# A helical minibinder on a Propionibacteriaceae reductase

The starting design is a 66-residue helical minibinder that sits across several strands and loops of a reductase from Propionibacteriaceae.

Target sequence: MSEPAEPRDDLVAGVPAAEHLRRGMATFATGVTVITAYAGEIQYAMTANSFTSLSLDPPLVMVSVARGGRFHRPVLDAGAWAVSVLGADQLELARHFSDAHRDRLRQFETVPHRISTITGSPLLLGSLAWFECVTDRVVEAGDHSLLIGAVHSCWVTERPGRPLTYFRGAFLPGPG

Starting binder sequence: KTIEEFVAEFTPEEKKFAAELRDLYRALRADPGSKKIHKKIRDFFIRYHRAGLRFSQEFLYLLLNE

Backbone model:
């Protein structure tokens, strides 16, 4: 994402600098997910905090994906993807799949997972929930695409566990 | 509830999709690591979604574990 060069003027209402917008958005605490896809015989993943519900009937969810990121073309090419909702004990997985310098060809070698029998996408073991989605619609919105996913399967753990949360730029255990 | 009991309630189009998925899941069970079979299953669910149809999770579980 390009960074605006112009300084902000506090006396004039206007378009915020990207970093200021990110800082404002970071005060909105969220859960944390890893979105996965399978395209061209390669497994792709990204940590995301933009995942949210959209509809119960039909069952729809959504996530925004940066158009300039490495996940964007593969997930659109795949046409199907999966969501692993992370628990508080999965901080290192969240960091791993958000690290821009990770070895993308080996990124799943040490990550316990199974393969979705719907999407072919990795499903991370230890997650609080999985959503297995077919892309219903893609909406371009500035420097992101909004992926609307039709949920063809949803699994929720029976084990107790606290969510992993994201607040003010930090991954934190959520409420128990 | 059995696979046959579910299928008895399906439309002809649902029966066709169910038969295809049943064959794909049989192939997957015979070769669970096959990237080719996983791609075919993903492509199946894309087509099934675009047709406006959806199987229950109970039915999918029965087919997968047949």
């Amino acid at each position: 994402m390009s960074e605006p060069a112009e300084p902000r003027d506090d006396l004039v209402a206007g378009v915020p600098a990207a970093e200021h917008l990110r800082r404002g958005m970071a005060t909105f605490a969220t859960g944390v997910t890893v979105i996965t896809a399978y395209a061209g015989e390669i497994q792709y993943a990204m940590t995301a905090n933009s995942f949210t519900s959209l509809s119960l009937d039909p069952p729809l969810v959504m996530v925004s994906v940066a158009r300039g990121g490495r996940f964007h073309r593969p997930v659109l090419d795949a046409g199907a993807w999966a969501v692993s909702v992370l628990g508080a004990d999965q901080l290192e997985l969240a960091r791993h799949f958000s690290d821009a310098h990770r070895d993308r060809l080996r990124q799943f070698e040490t990550v316990p997972h199974r393969i979705s029998t719907i999407t072919g996408s990795p499903l991370l073991l230890g997650s609080l929930a999985w959503f297995e989605c077919v892309t219903d619609r893609v909406v371009e919105a500035g420097d992101h695409s909004l992926l609307i996913g039709a949920v063809h399967s949803c699994w929720v753990t029976e084990r107790p566990g606290r969510p992993l949360t994201y607040f003010r730029g930090a991954f934190l255990p959520g409420p128990g | 509830k059995t696979i046959e009991e579910f299928v008895a309630e399906f439309t002809p189009e649902e029966k066709k999709f169910a038969a295809e998925l049943r064959d794909l899941y049989r192939a997957l069970r015979a070769d669970p690591g096959s990237k080719k079979i996983h791609k075919k299953i993903r492509d199946f669910f894309i087509r099934y979604h675009r047709a406006g149809l959806r199987f229950s999770q109970e039915f999918l579980y029965l087919l997968l574990n047949e």

Binder helix 3 makes most of the contacts, running from target Y38 and I115, past I118, to V134 and D136. Helices 2 and 4 both meet target T117, and helix 4 also reaches the strand carrying target S153 and C154.

All structures and binding effects here are computed, so however reasonable they look, none is a measurement. Each design is compared with the template, the best design up to that point. Substitutions always refer to the binder.

## The T117 loop and the C154 strand

The first substitution is L28R, in helix 2, where the leucine rests against target T117. This design ranks lower than the template. The arginine still reaches T117 but gains no hydrogen bond, so it probably brings a charge and a flexible chain to the contact with nothing in return.

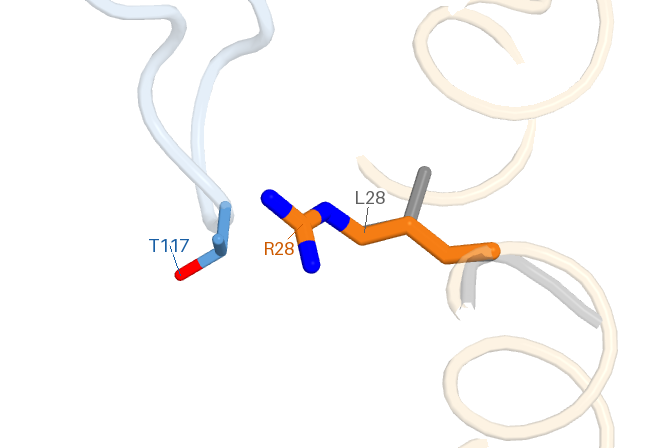
L28R beside target T117, with the old side chain in gray, the new one in orange and target residues in blue, as in all the close-ups. In every panel, a dashed line is a polar contact in that particular model; a bond that most other predictions lack is treated as absent in the text.

Binder L64, in helix 4, also leans on target T117. Replacing it with phenylalanine, L64F, is computed to be unfavorable. The ring keeps the contact, so the contacts alone don't explain the drop, though a rigid aromatic group may fit here less comfortably.

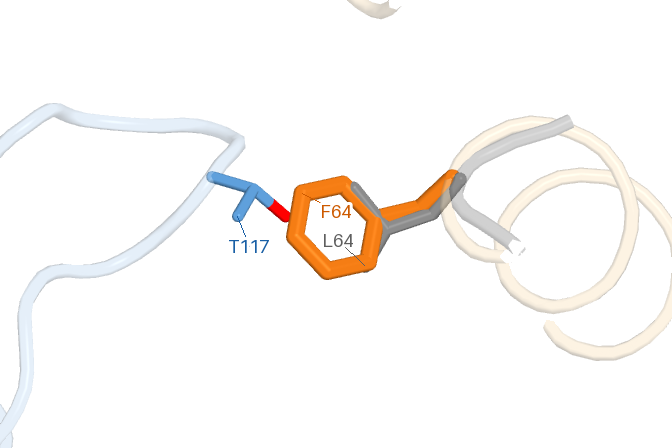
L64F next to target T117.

L28I/Q57L changes both the leucine against target T117 and a helix 4 glutamine that lies along target S153 and C154, hydrogen bonding to the C154 backbone. The pair ranks far lower, and the binder can no longer be placed reliably. Leucine cannot make the glutamine's hydrogen bond, and beta-branched isoleucine is less suited to a helix than leucine. Either could be responsible, and the template stays unchanged.

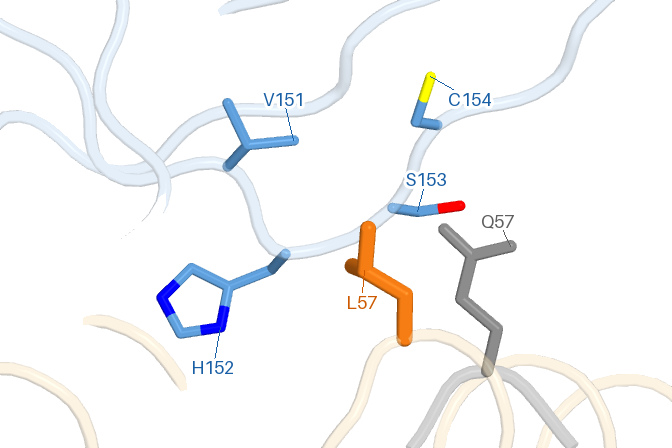
Q57L with target V151, H152, S153 and C154.

## The middle of helix 3 and the following loop

R42Y replaces an arginine that hydrogen bonds to the backbone of target Y38 and A78 while lying against A78, A80 and T119. The substitution is computed to be strongly unfavorable, leaving the binding pose uncertain. Arginine can donate hydrogen bonds to several backbone carbonyls from the end of a long, flexible chain. A stiff ring with a single hydroxyl probably cannot reproduce that arrangement.

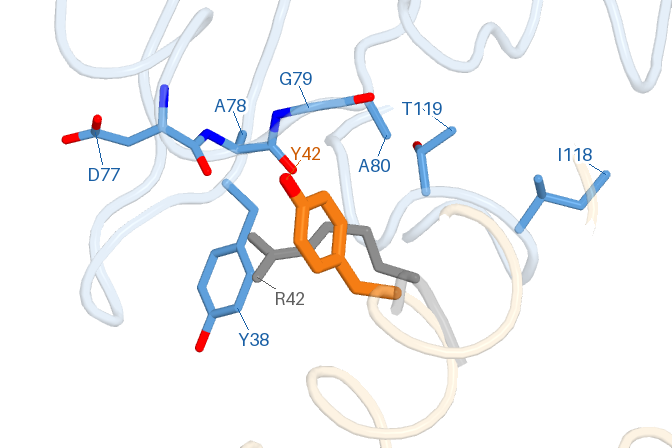
R42Y overlaid on the template's pose, with target Y38, D77, A78, G79, A80, I118 and T119.

In the loop after helix 3, L53I alters a residue that only grazes target H152. The ranking is essentially unchanged, and the template keeps its leucine. The isoleucine has no consistent target contact, and binder Q57 stops resting on target S153. Neither contact seems to contribute much.

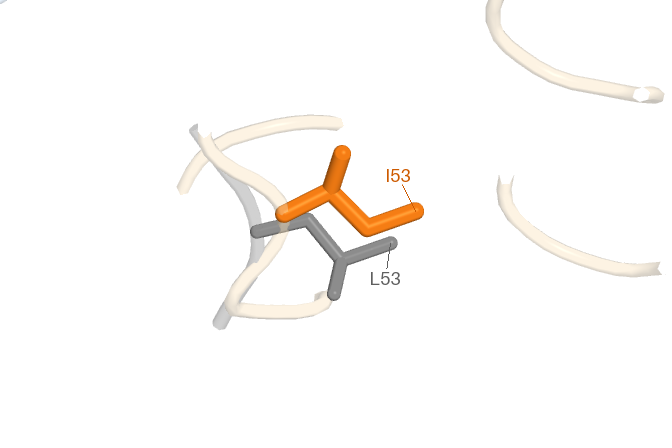
L53I, with no target residue close enough to be drawn.

## The start of helix 3 and helix 4

K35G/Y61E combines a substitution at a lysine lying against target Y38 with one at a helix 4 tyrosine that has no persistent target contact. This design ranks higher and becomes the template.

G35 now hydrogen bonds to target Y38 through its backbone. E61 stays clear of the target, and binder Q57 loses its contact with target S153. Removing the lysine side chain may let the backbone approach more closely, while glutamate may suit a position away from the interface. Because the two arrive together, neither can be given the credit.

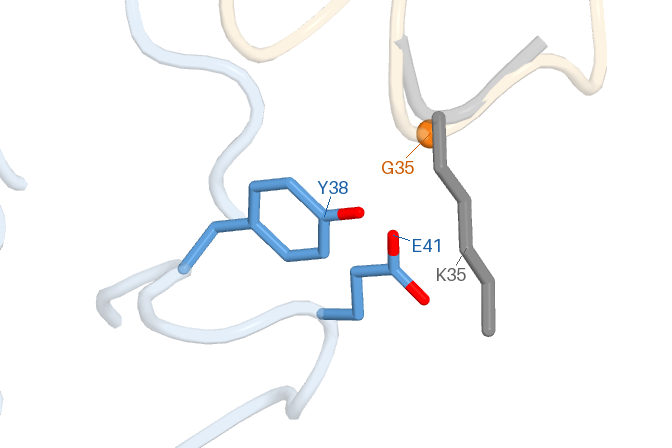
K35G near target Y38 and E41.

L64I tests an isomer of the leucine that touches target T117. The result ranks far lower. Isoleucine makes no lasting contact with the target, plausibly because branching at the beta carbon keeps its bulk near the helix backbone. Together with L64F, this suggests that shape matters here beyond simple hydrophobicity.

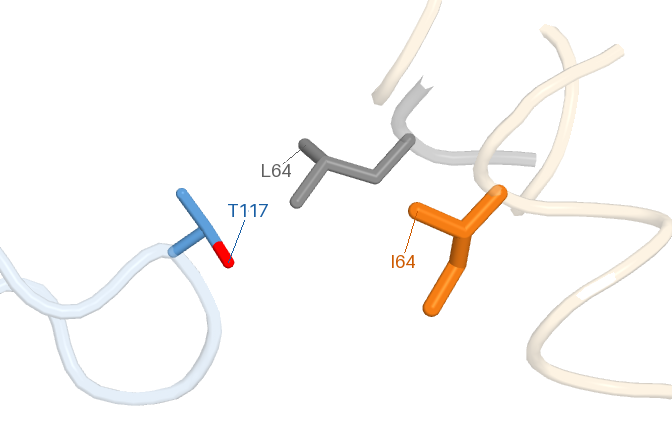
L64I and target T117.

## Around T117, I118 and I115

Y25F/R42Y involves two hydrogen bond donors. Binder Y25 lies against target T117 and bonds to its backbone, while R42 bonds to the backbone of target Y38 and A78. The combination is computed to be very unfavorable, and no dependable pose emerges. Phenylalanine lacks the hydroxyl that Y25 uses, but R42Y already causes a large drop alone, so the cost of Y25F remains unknown.

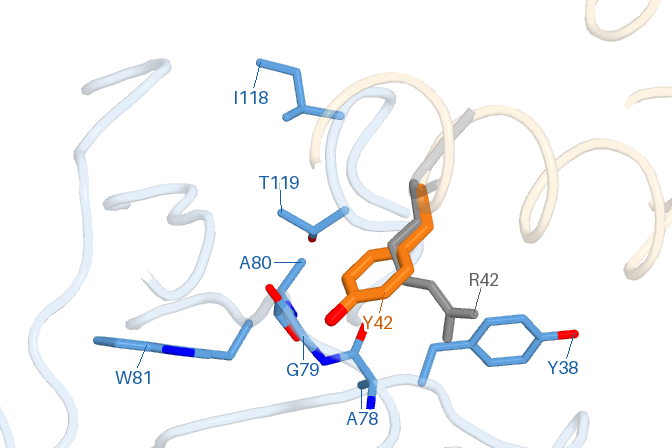
R42Y overlaid on the template's pose, among target Y38, A78, G79, A80, W81, I118 and T119.

In F45L/L64I, the old residues are the helix 3 phenylalanine against target I118 and the leucine against target T117. This design falls far lower in rank, with its position on the target unresolved. A smaller side chain could cover I118 less well, but L64I is damaging by itself, so the pair says little about position 45.

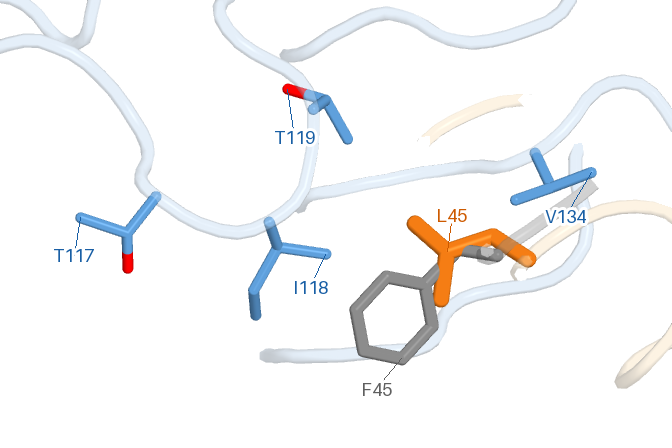
F45L with target T117, I118, T119 and V134.

H38Y acts on a binder histidine that, in the current template, touches target I115 and G120. The substitution is computed to be favorable and is carried forward. Tyrosine meets the same residues, although binder L28 loses its contact with target T117. The larger, less polar ring probably gives better cover to the isoleucine and to the flat surface that a glycine leaves.

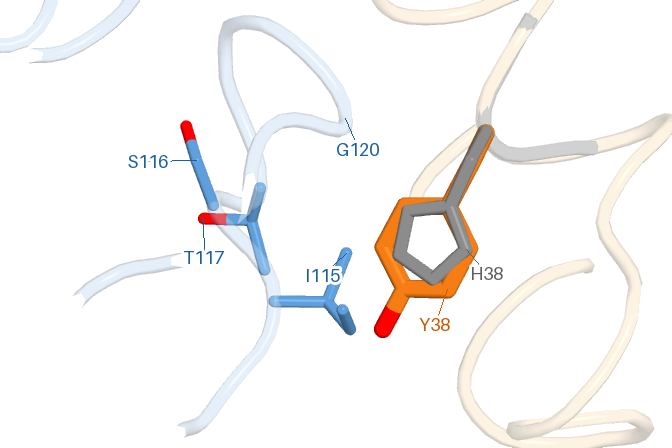
H38Y beside target I115, S116, T117 and G120.

## Toward V134 and H152

Binder L60, in helix 4, makes only glancing contact with target I118 and H152. With L60F the design ranks about level with the template, so leucine stays. The phenylalanine finds no stable partner on the target. Elsewhere, binder Y38 picks up a contact with target Y38, and binder Q57 loses its hydrogen bond to the target C154 backbone. These shifts may offset each other, or each may be minor.

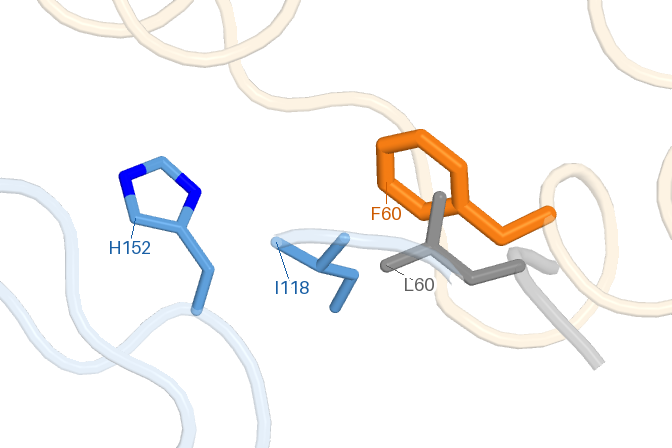
L60F near target I118 and H152.

I46K changes the helix 3 isoleucine that sits against target G79. It is computed to be highly unfavorable, and the prediction no longer settles on a pose. Glycine has no side chain to pair with a charge, and the neighboring target A78 and V134 are nonpolar. Lysine would likely have to shed water here with little compensation.

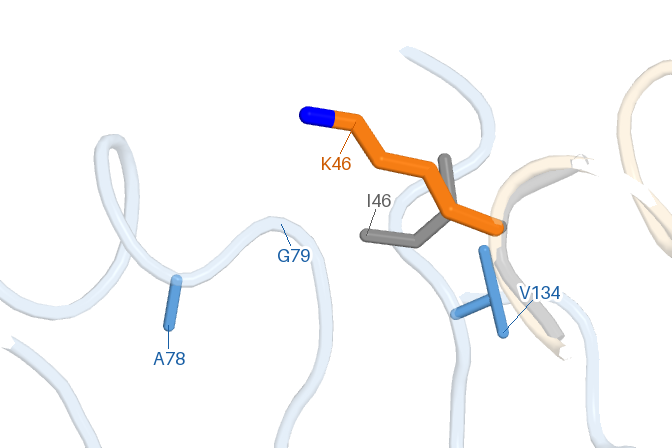
I46K overlaid on the template's pose, with target A78, G79 and V134.

Y48L replaces a helix 3 tyrosine that rests on target H152. This design ranks higher and takes over as the template. Leucine only brushes H152, and binder H49 gives up the hydrogen bond and contact it had with that histidine in the previous template. Lost contacts do not explain a gain. Leucine may stabilize the helix or relieve crowding, but that is conjecture.

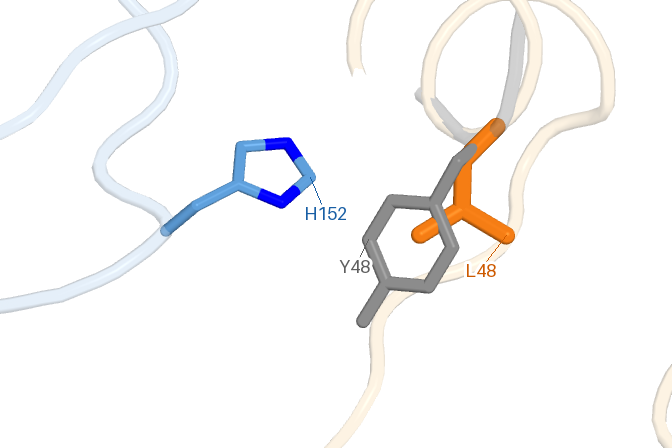
Y48L next to target H152.

## Revisiting T117 and I118

L64E puts a charged side chain in place of the leucine on target T117. The computed effect is about neutral, and the substitution is not kept. Glutamate maintains the contact and adds a hydrogen bond to T117, which may repay the cost of partly burying its charge. Leucine and glutamate are both flexible and unbranched at the beta carbon, which could be why they fare better than the rigid phenylalanine or the beta-branched isoleucine.

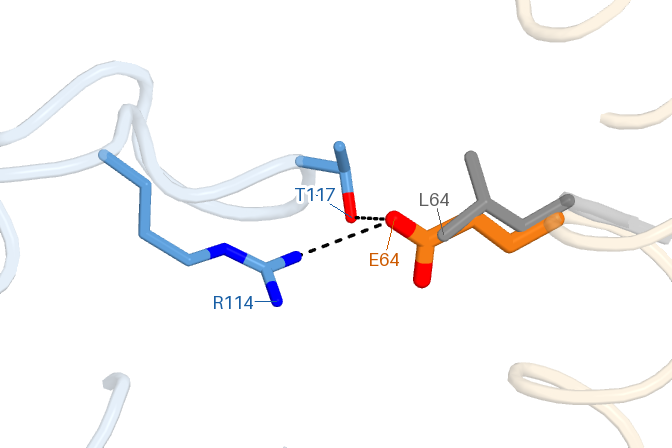
L64E with target R114 and T117.

F45L, this time alone, shrinks the residue against target I118. The design ranks far lower. Leucine still touches I118, but the backbone hydrogen bond from binder G35 to target Y38 disappears. The full ring may be needed to cover I118 and hold helix 3 at the right angle, which would explain an effect so far along the helix. Each half of the earlier F45L/L64I pair therefore proves costly on its own.

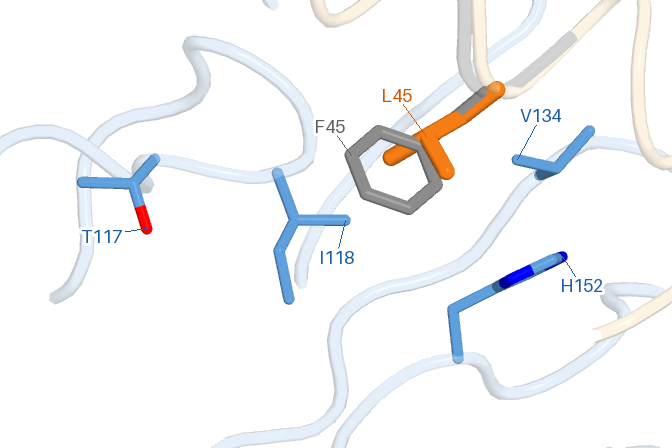
F45L among target T117, I118, V134 and H152.

## What the target wants from a binder

The best design overall carries K35G/H38Y/Y48L/Y61E. It ranks far higher than the starting design, and its interface is predicted with confidence.

Final binder sequence: KTIEEFVAEFTPEEKKFAAELRDLYRALRADPGSGKIYKKIRDFFIRLHRAGLRFSQEFLELLLNE

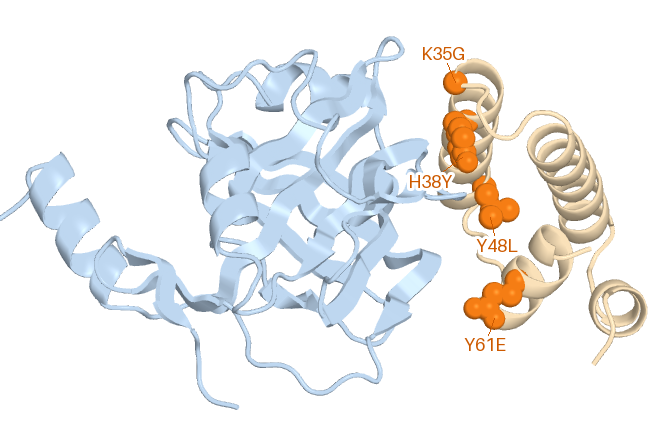
The final complex, with the target in pale blue, the binder in pale orange and side chains that differ from the start as orange spheres.

The predictions favor an interface carried by binder helix 3. It needs arginine at 42 to reach the backbone of target Y38 and A78, phenylalanine at 45 against target I118, and a nonpolar side chain such as isoleucine at 46 over target G79 and V134. Tyrosine is preferred to histidine at 38, over target I115 and G120, and leucine to tyrosine at 48. Glycine at 35 and glutamate at 61 are supported as a pair.

At target T117, the predictions favor leucine over arginine at binder 28, and either leucine or glutamate at 64. Binder Y25, H49 and Q57 hydrogen bond to target T117, D136 and S153/C154 respectively, while binder I41 meets target I118 and binder R54 meets target P59 and H152. These are sensible to keep, though none is changed in isolation. Binder positions 53 and 60 tolerate the nonpolar swaps tried.

The substitutions to avoid, by these predictions, are tyrosine at 42, leucine at 45, lysine at 46, arginine at 28, isoleucine or phenylalanine at 64, and the L28I/Q57L pair.